# A nanobody on the surface of a methionine sulfoxide reductase

The surface covered by this nanobody belonged to a bacterial peptide-methionine (R)-S-oxide reductase, an enzyme that repairs oxidized methionine. It consisted of strands and surrounding loops, with a mixture of aromatic, aliphatic, polar and charged side chains.

Target sequence: MREHILVPPTPTTTSSTASSSSMLFGSPSTTEIEWKNLLPPKTYHIMREAGTERPFSNPLNSEKRAGTYVSADCGEPLFRSEQKYHSGTGWPSFWAPINSEAVKLDEDTSIPFQPRTEVITSKCGGHLGHVFDDGPEPTGKRYCINGAALRFIPDPVASSTSSTIGL

Starting nanobody: QVKLEESGGGLVQAGRSLRLSCAASEHTFSFYNVGWFRQAPGKERESVAVISSSGSSTSYADSVKGRFTISRDNAKKTLYLQMNSLKPEDTAVYYCAAEDLGPTSEISWGQGTQVTVSS

Here is the predicted structure of the unmutated complex.
């Protein structure tokens, strides 16, 4: 029985009562009611209802820093910045996931055209987007991902350790 | 959402030809798979022909292979269907449709144009 997966504890810190739904992640046992309360409304709509994000609307489309894109639902690593590329489509695009276990690929027959391949998070089953065969080398794949389904975690930078360093 | 407007439908005698056009509103037309669908009275809407965003891949319903040709002009943002050797069975409302290549499965539909093939 798992009824309290992501209840933030009462803060014991002295400075702030930092409780933000964007700072907490769910788990595979998180219920739909819990998802709706945990996730920002747009993220919930996209990941749990397979909703639409407008092209060119998410700042991660233009994100260029080195780092890791994690899922907004369970915080699992999905893509690295080295796998991201500029597709011109208006959505974050990657030529591969961080590893073969990060995402699941399901045939999407809901479209009257040809079947498409849906990309979902492996742990929590959140909708991420679709994968296409029009991508660049080395894979030829374009993982077209809703930015609202991602959270970007920058790599530590040398400037955080010294202002005088060389790399 | 792309807006789609079909034209070129009408009444035509069996054995004749008709060319349908579909004008798209988006400068990003080249990022859409597009196609023609039709719905005859009392029947479900069915796929007629689909063409990939680049134009490199096409697909046709068996009932129209060899008679119909789908094409696109990305510079003019226009989709075409050349319909040759028309049969009364081709009578339907023809719809232009666009499937975006984004992360969410969405289809934009035109309003449809009537094609009636008389014997």
């Amino acid at each position: 029985m798992r009824e309290h997966i992501l209840v933030p504890p009462t803060p014991t810190t002295t400075s702030s009562t930092a409780s933000s739904s964007s700072m907490l992640f769910g788990s595979p046992s998180t219920t739909e009611i819990e998802w709706k309360n945990l996730l920002p409304p747009k993220t919930y709509h996209i990941m749990r209802e397979a909703g639409t994000e407008r092209p060119f609307s998410n700042p991660l489309n233009s994100e260029k820093r080195a780092g890791t894109y994690v899922s907004a639902d369970c915080g699992e690593p999905l893509f690295r910045s080295e796998q991201k590329y500029h597709s011109g489509t208006g959505w974050p695009s990657f030529w591969a996931p961080i590893n073969s276990e990060a995402v699941k690929l399901d045939e999407d027959t809901s479209i009257p055209f040809q079947p498409r391949t849906e990309v979902i998070t492996s742990k929590c089953g959140g909708h991420l987007g679709h994968v296409f065969d029009d991508g660049p080398e080395p894979t030829g794949k374009r993982y077209c991902i809703n930015g609202a389904a991602l959270r970007f975690i920058p790599d530590p930078v040398a400037s955080s350790t010294s202002s005088t360093i060389g790399l | 959402q792309v807006k789609l407007e079909e034209s070129g439908g009408g009444l035509v005698q069996a054995g004749r030809s008709l060319r349908l056009s579909c004008a798209a509103s988006e400068h990003t037309f080249s990022f859409y798979n597009v196609g023609w669908f039709r719905q005859a009275p009392g029947k479900e809407r069915e796929s007629v022909a689909v063409i990939s965003s680049s134009g490199s891949s096409t697909s046709y319903a068996d009932s129209v292979k060899g008679r119909f040709t789908i094409s696109r002009d990305n510079a003019k943002k226009t989709l075409y269907l050349q319909m040759n050797s028309l049969k009364p069975e081709d009578t339907a409302v023809y719809y232009c449709a666009a499937e975006d290549l984004g992360p969410t499965s969405e289809i934009s539909w035109g309003q449809g144009t009537q094609v009636t093939v008389s014997s």

All structures and binding effects were predicted by a model, so experiments might show something different. Each variant was made from, and compared with, the best design so far, called the baseline.

## CDR1 and the base of CDR3

The change p.Gly35Arg, in the binder's CDR1, was predicted to weaken binding. It put a long, positive side chain where there had been none. Neither this variant nor the starting design could be placed reliably on the target, so no contacts explained the result.

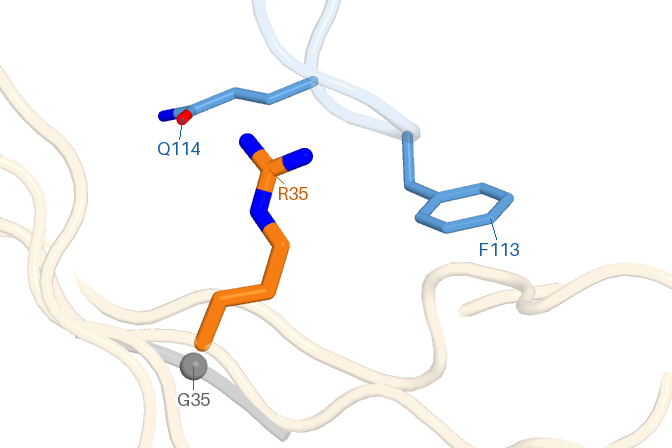
The p.Gly35Arg site near target Phe113 and Gln114, with the old binder laid onto the new pose, the old residue in gray, the new one in orange and target residues in blue. Each close-up shows one of several predicted models, with close polar atoms joined by dashes; the discussion ignores those that don't recur across predictions.

With p.Thr28Arg, also in CDR1, the design ranked far better and became the baseline. The nanobody now had a well-defined position, in which its Arg28 lay against target Pro55 and Trp91 and hydrogen-bonded to the backbone of target Thr89. Arginine's length probably helped, offering a hydrocarbon stem to the rings and a hydrogen-bond donor beyond threonine's reach.

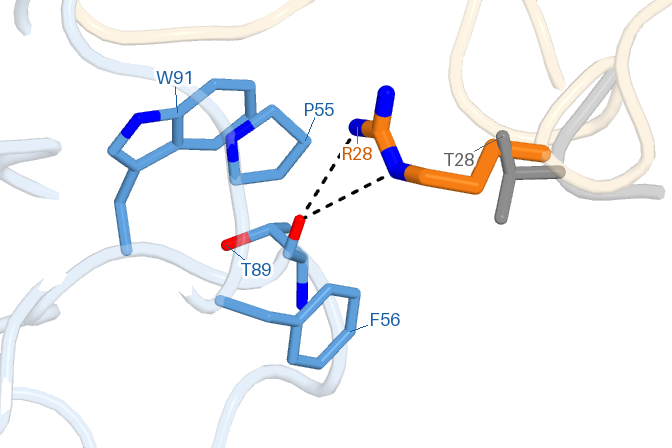
The p.Thr28Arg site with target Pro55, Phe56, Thr89 and Trp91.

Shortening a CDR3 acid through p.Glu99Asp made the modelled interaction weaker. Aspartate kept glutamate's salt bridge to target Arg116 and its contact with target Phe113, but no longer reached target Ile111. Backbone hydrogen bonds from binder Asp100 and Thr104 to target Arg116 also disappeared, suggesting that length mattered alongside charge in this loop.

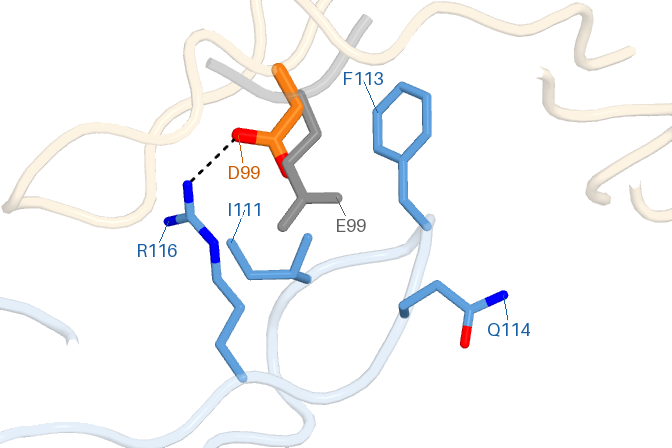
The p.Glu99Asp site with target Ile111, Phe113, Gln114 and Arg116.

Next door, p.Ala98Ile ranked far worse. The alanine had only grazed target Phe113, yet with isoleucine the binder's placement became uncertain. A bulky, branched side chain may have disturbed the base of CDR3.

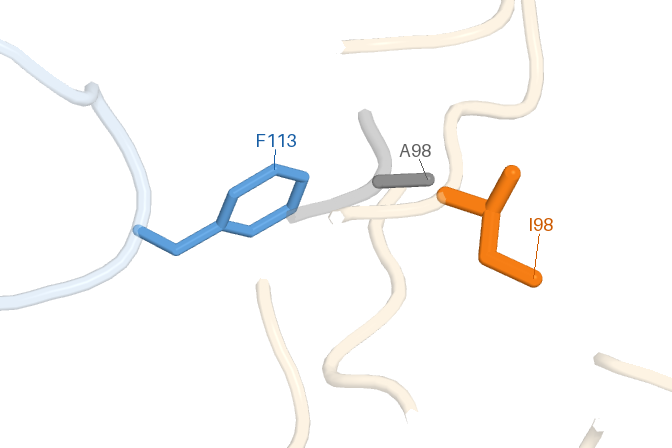
The p.Ala98Ile site beside target Phe113.

In CDR1, p.Asn33Asp left predicted binding about the same and was not kept. Asparagine had rested against target Phe113, whereas aspartate formed a salt bridge with target Arg116. That arginine meanwhile lost hydrogen bonds to the backbone of binder Asp100, Gly102 and Thr104, which may have cancelled the benefit of the new charge pair.

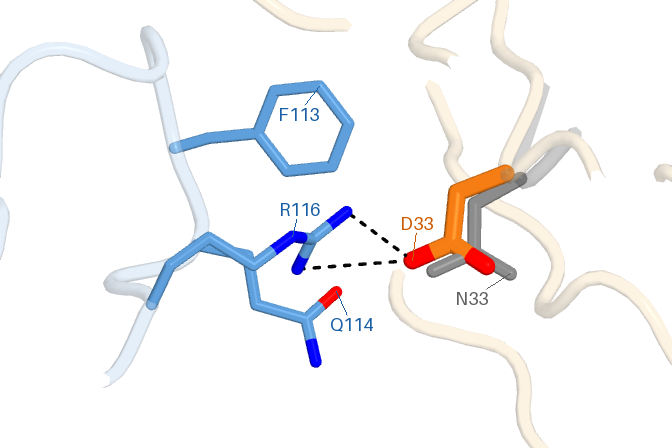
The p.Asn33Asp site with target Phe113, Gln114 and Arg116.

The modelled interaction got weaker with p.Ala97Met, at the start of CDR3. Alanine had sat against target Phe113, but the larger methionine found no consistent partner. Despite new contacts with target His130, binder Asn33, Phe37 and Glu99 lost contacts along target residues 111 to 113, so the extra bulk probably spoiled the fit to that loop.

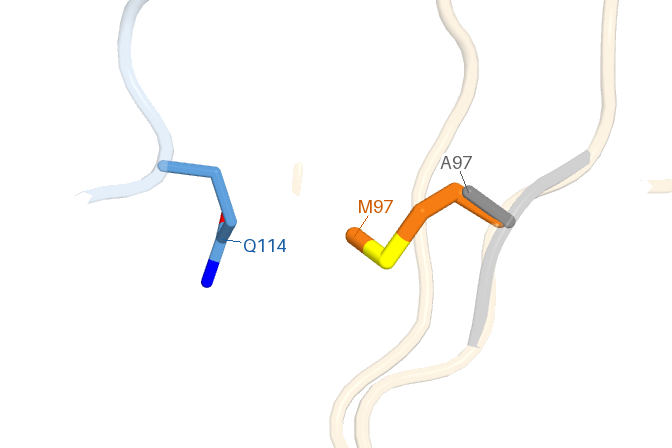
The p.Ala97Met site near target Gln114, with the old binder laid onto the new pose.

## The flanks of CDR3 and the edge of CDR1

Further along CDR3, p.Ser105Ile was predicted to strengthen binding and joined Arg28 in the baseline. Serine had hydrogen-bonded to target Asp108 and His130. Isoleucine instead nestled among target Ile111, Arg116, His130 and Phe132, while hydrogen bonds elsewhere in CDR3 rearranged. Covering this largely nonpolar patch was probably worth more than serine's hydrogen bonds, for which water competes.

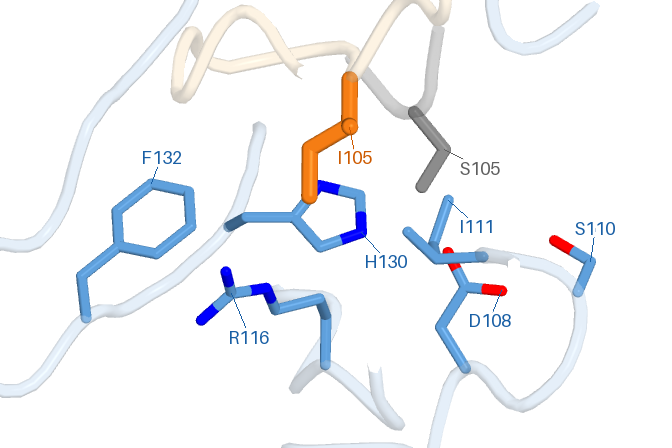
The p.Ser105Ile site with target Asp108, Ile111, Arg116, His130 and Phe132.

On this new baseline, p.Glu99Asp ranked worse again. The salt bridge to target Arg116 survived, but the shorter side chain lost target Ile111, and binder Ile105 lost target Phe132. Reduced nonpolar contact plausibly outweighed the contacts gained elsewhere.

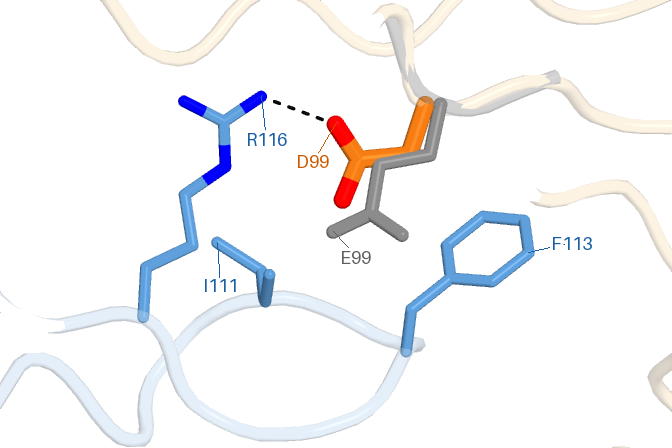
The p.Glu99Asp site with target Ile111, Phe113 and Arg116.

The CDR1 change p.Val34Phe made little difference to the ranking, and the baseline stood. Valine and phenylalanine alike only brushed target Phe113, so the added ring apparently found nothing more to cover.

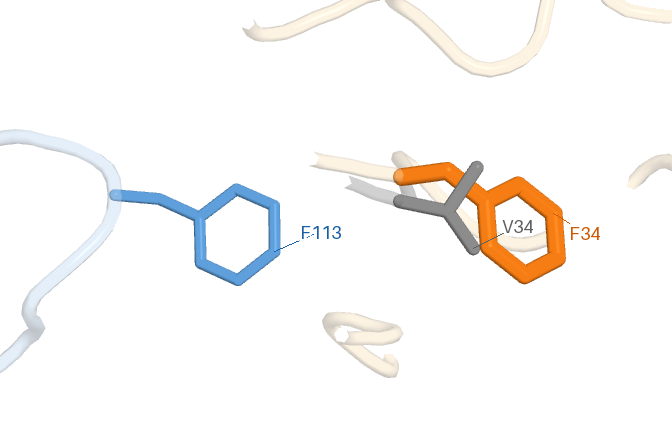
The p.Val34Phe site beside target Phe113.

## The middle of CDR3

Made together, p.Leu101Tyr, p.Pro103Ser and p.Thr104Asn were predicted to weaken binding greatly. In the baseline, binder Leu101 had leaned on target Phe132, and binder Pro103 had fitted against target Trp91, Cys144, Ile145 and Asn146. Binder Thr104 had touched target Gly51 and Thr52 and hydrogen-bonded to target Gly51, His127 and Asn146. The variant could not be positioned with confidence. Losing proline's rigid ring was one plausible cause, but no single change could be blamed.

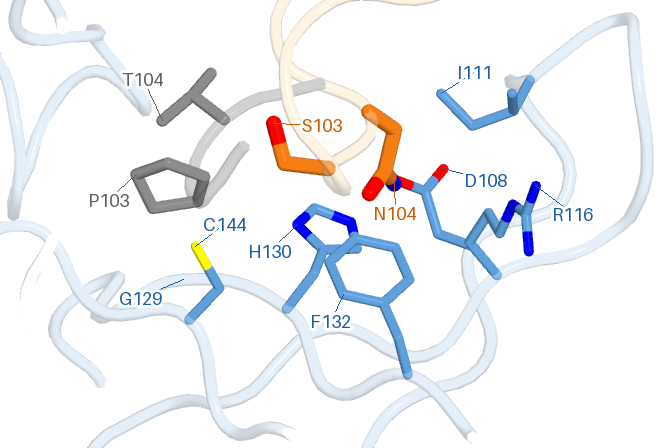
The p.Pro103Ser and p.Thr104Asn sites near target Arg116, His130, Phe132 and Cys144, with the variant laid onto the earlier design's pose.

The variant carrying p.Asp100Met ranked worse. Methionine settled against target Trp91, which aspartate had scarcely reached. However, binder Arg28 lost its contact with target Pro55, and binder Thr104 lost its packing against target Gly51 and its hydrogen bond to target Asn146. The local gain seemed to carry a greater cost elsewhere.

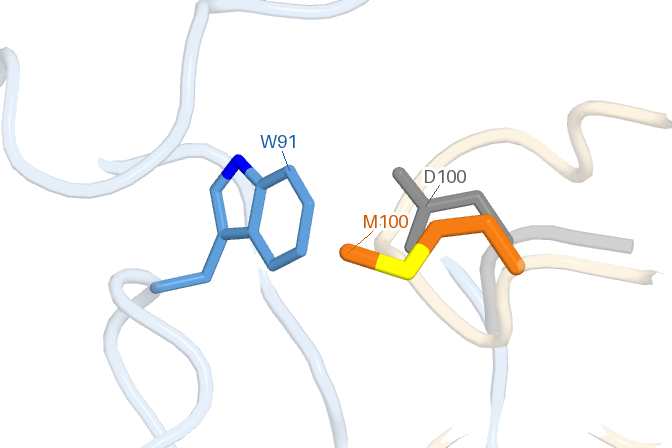
The p.Asp100Met site beside target Trp91.

Combining p.Glu99Asp, p.Asp100Met and p.Thr104Asn made the modelled interaction stronger, and all three entered the baseline. Binder Asp99 gave up target Ile111 but kept the salt bridge, while binder Met100 lay against target Trp91. Binder Asn104 let go of target Gly51 but retained hydrogen bonds to target His127 and Asn146. The backbone of binder residues 100, 102 and 104 now hydrogen-bonded to target Arg116.

Two of these changes had ranked worse alone, and p.Thr104Asn was never tried alone, so the credit belonged to the set. Together they may have let the loop fit more closely around the target's arginine.

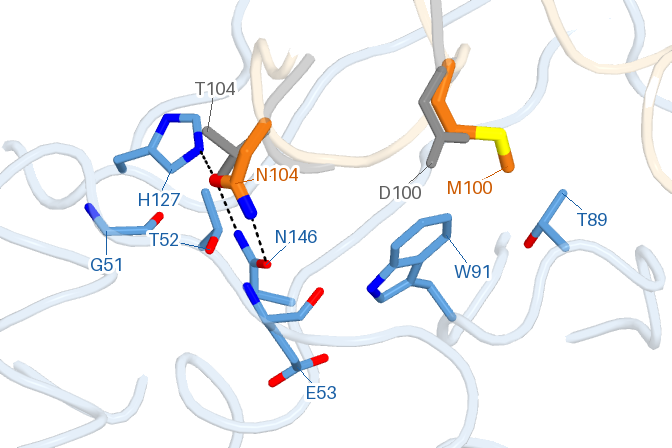
The p.Thr104Asn and p.Asp100Met sites with target Gly51, Thr52, Trp91, His127 and Asn146.

Predicted binding became much weaker with p.Gly102His. The glycine's backbone had hydrogen-bonded to target Arg116, whereas the histidine variant had no dependable placement. Glycine fits tight spaces and permits unusual backbone angles, and either property could have mattered here.

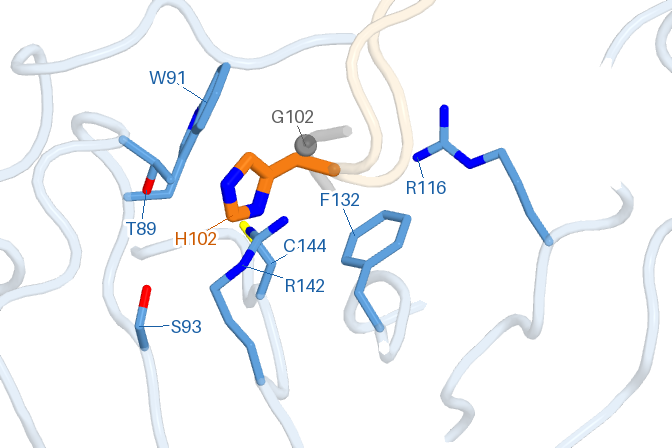
The p.Gly102His site near target Trp91, Arg116, Phe132 and Cys144, with the variant laid onto the earlier design's pose.

One residue earlier, p.Leu101Gln ranked far worse. Like leucine, glutamine contacted target Phe132 and hydrogen-bonded through its backbone to target Arg142. Elsewhere, binder Phe31 lost target Thr89, and binder Met100 lost its bond to target Arg116. These shifts did not fully explain so large a drop, though a polar amide probably suited the aromatic ring less well than leucine did.

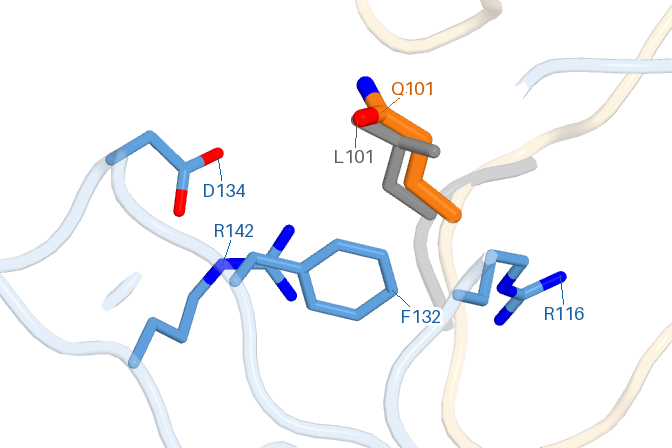
The p.Leu101Gln site with target Arg116, Phe132, Asp134 and Arg142.

## Across CDR1, CDR2 and CDR3

Back in CDR1, p.Val34Leu left the modelled interaction essentially unchanged and was not adopted. Leucine merely skimmed target Phe113, as valine and phenylalanine had, consistent with a position that tolerated hydrophobic side chains of several sizes.

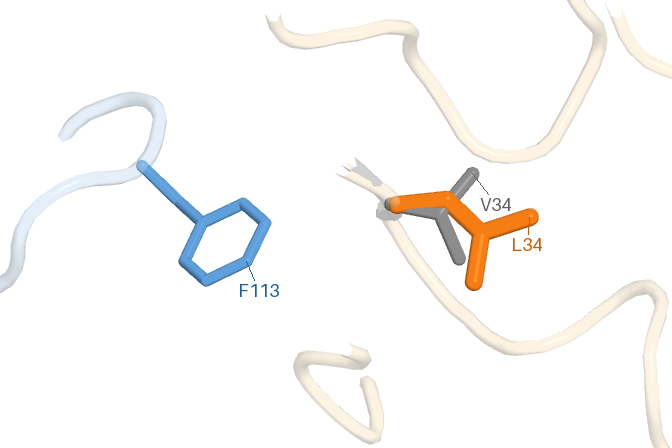
The p.Val34Leu site beside target Phe113.

In CDR2, p.Ser57Glu ranked about level with the baseline, which was retained. Both side chains made only marginal contact with target Gln114, so the added charge apparently had little to act on.

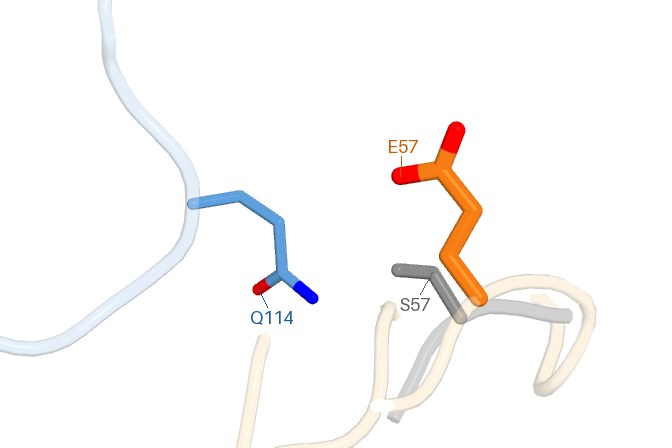
The p.Ser57Glu site beside target Gln114.

The CDR3 change p.Gly102Asn was predicted to weaken binding sharply. Where glycine had supported a backbone hydrogen bond to target Arg116, asparagine left the binder's position unresolved. Since histidine had done the same, the problem was probably the presence of a side chain at all.

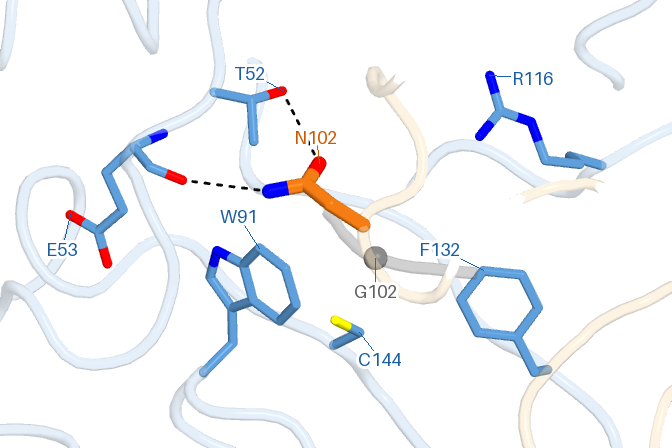
The p.Gly102Asn site with target Thr52, Glu53, Trp91, Arg116, Phe132 and Cys144.

## The whole interface

The best design carried p.Thr28Arg, p.Glu99Asp, p.Asp100Met, p.Thr104Asn and p.Ser105Ile. It ranked far better than the start, and its interface was predicted with confidence.

Final nanobody: QVKLEESGGGLVQAGRSLRLSCAASEHRFSFYNVGWFRQAPGKERESVAVISSSGSSTSYADSVKGRFTISRDNAKKTLYLQMNSLKPEDTAVYYCAADMLGPNIEISWGQGTQVTVSS

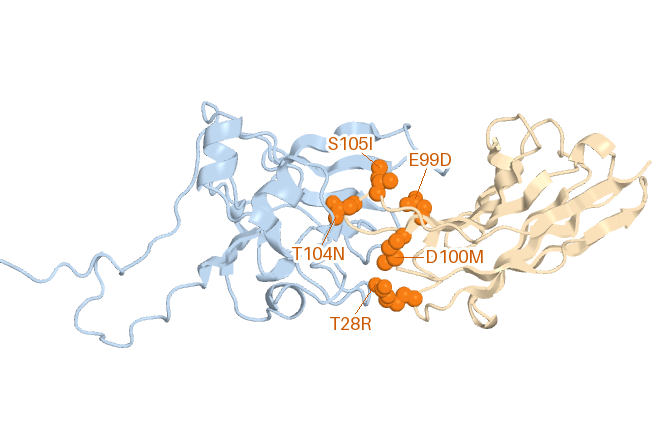
The final complex, with the target in pale blue, the binder in pale orange and side chains that differ from the start as orange spheres.

The predictions favored arginine at binder position 28, reaching target Pro55 and the backbone of target Thr89, and a CDR3 that offered target Arg116 both an acid at position 99 and backbone hydrogen bonds. Within CDR3 they favored leucine at 101 against target Phe132, glycine at 102 and hydrophobic isoleucine at 105 against target Ile111. Binder Asp99, Met100 and Asn104 were favored as a set. Binder Pro103 covered target Trp91 and Cys144, while binder Asn33, Phe37, Val50 and Ile107 gathered around target Phe113, although most of these residues were never varied individually.

The predictions argued against bulk at binder positions 97 and 98, a side chain at 102, polar glutamine at 101, and Asp99 or Met100 introduced alone. Arginine at 35 was also disfavored, though only tried in the starting design, and the changes made at 33, 34 and 57 offered no clear gain.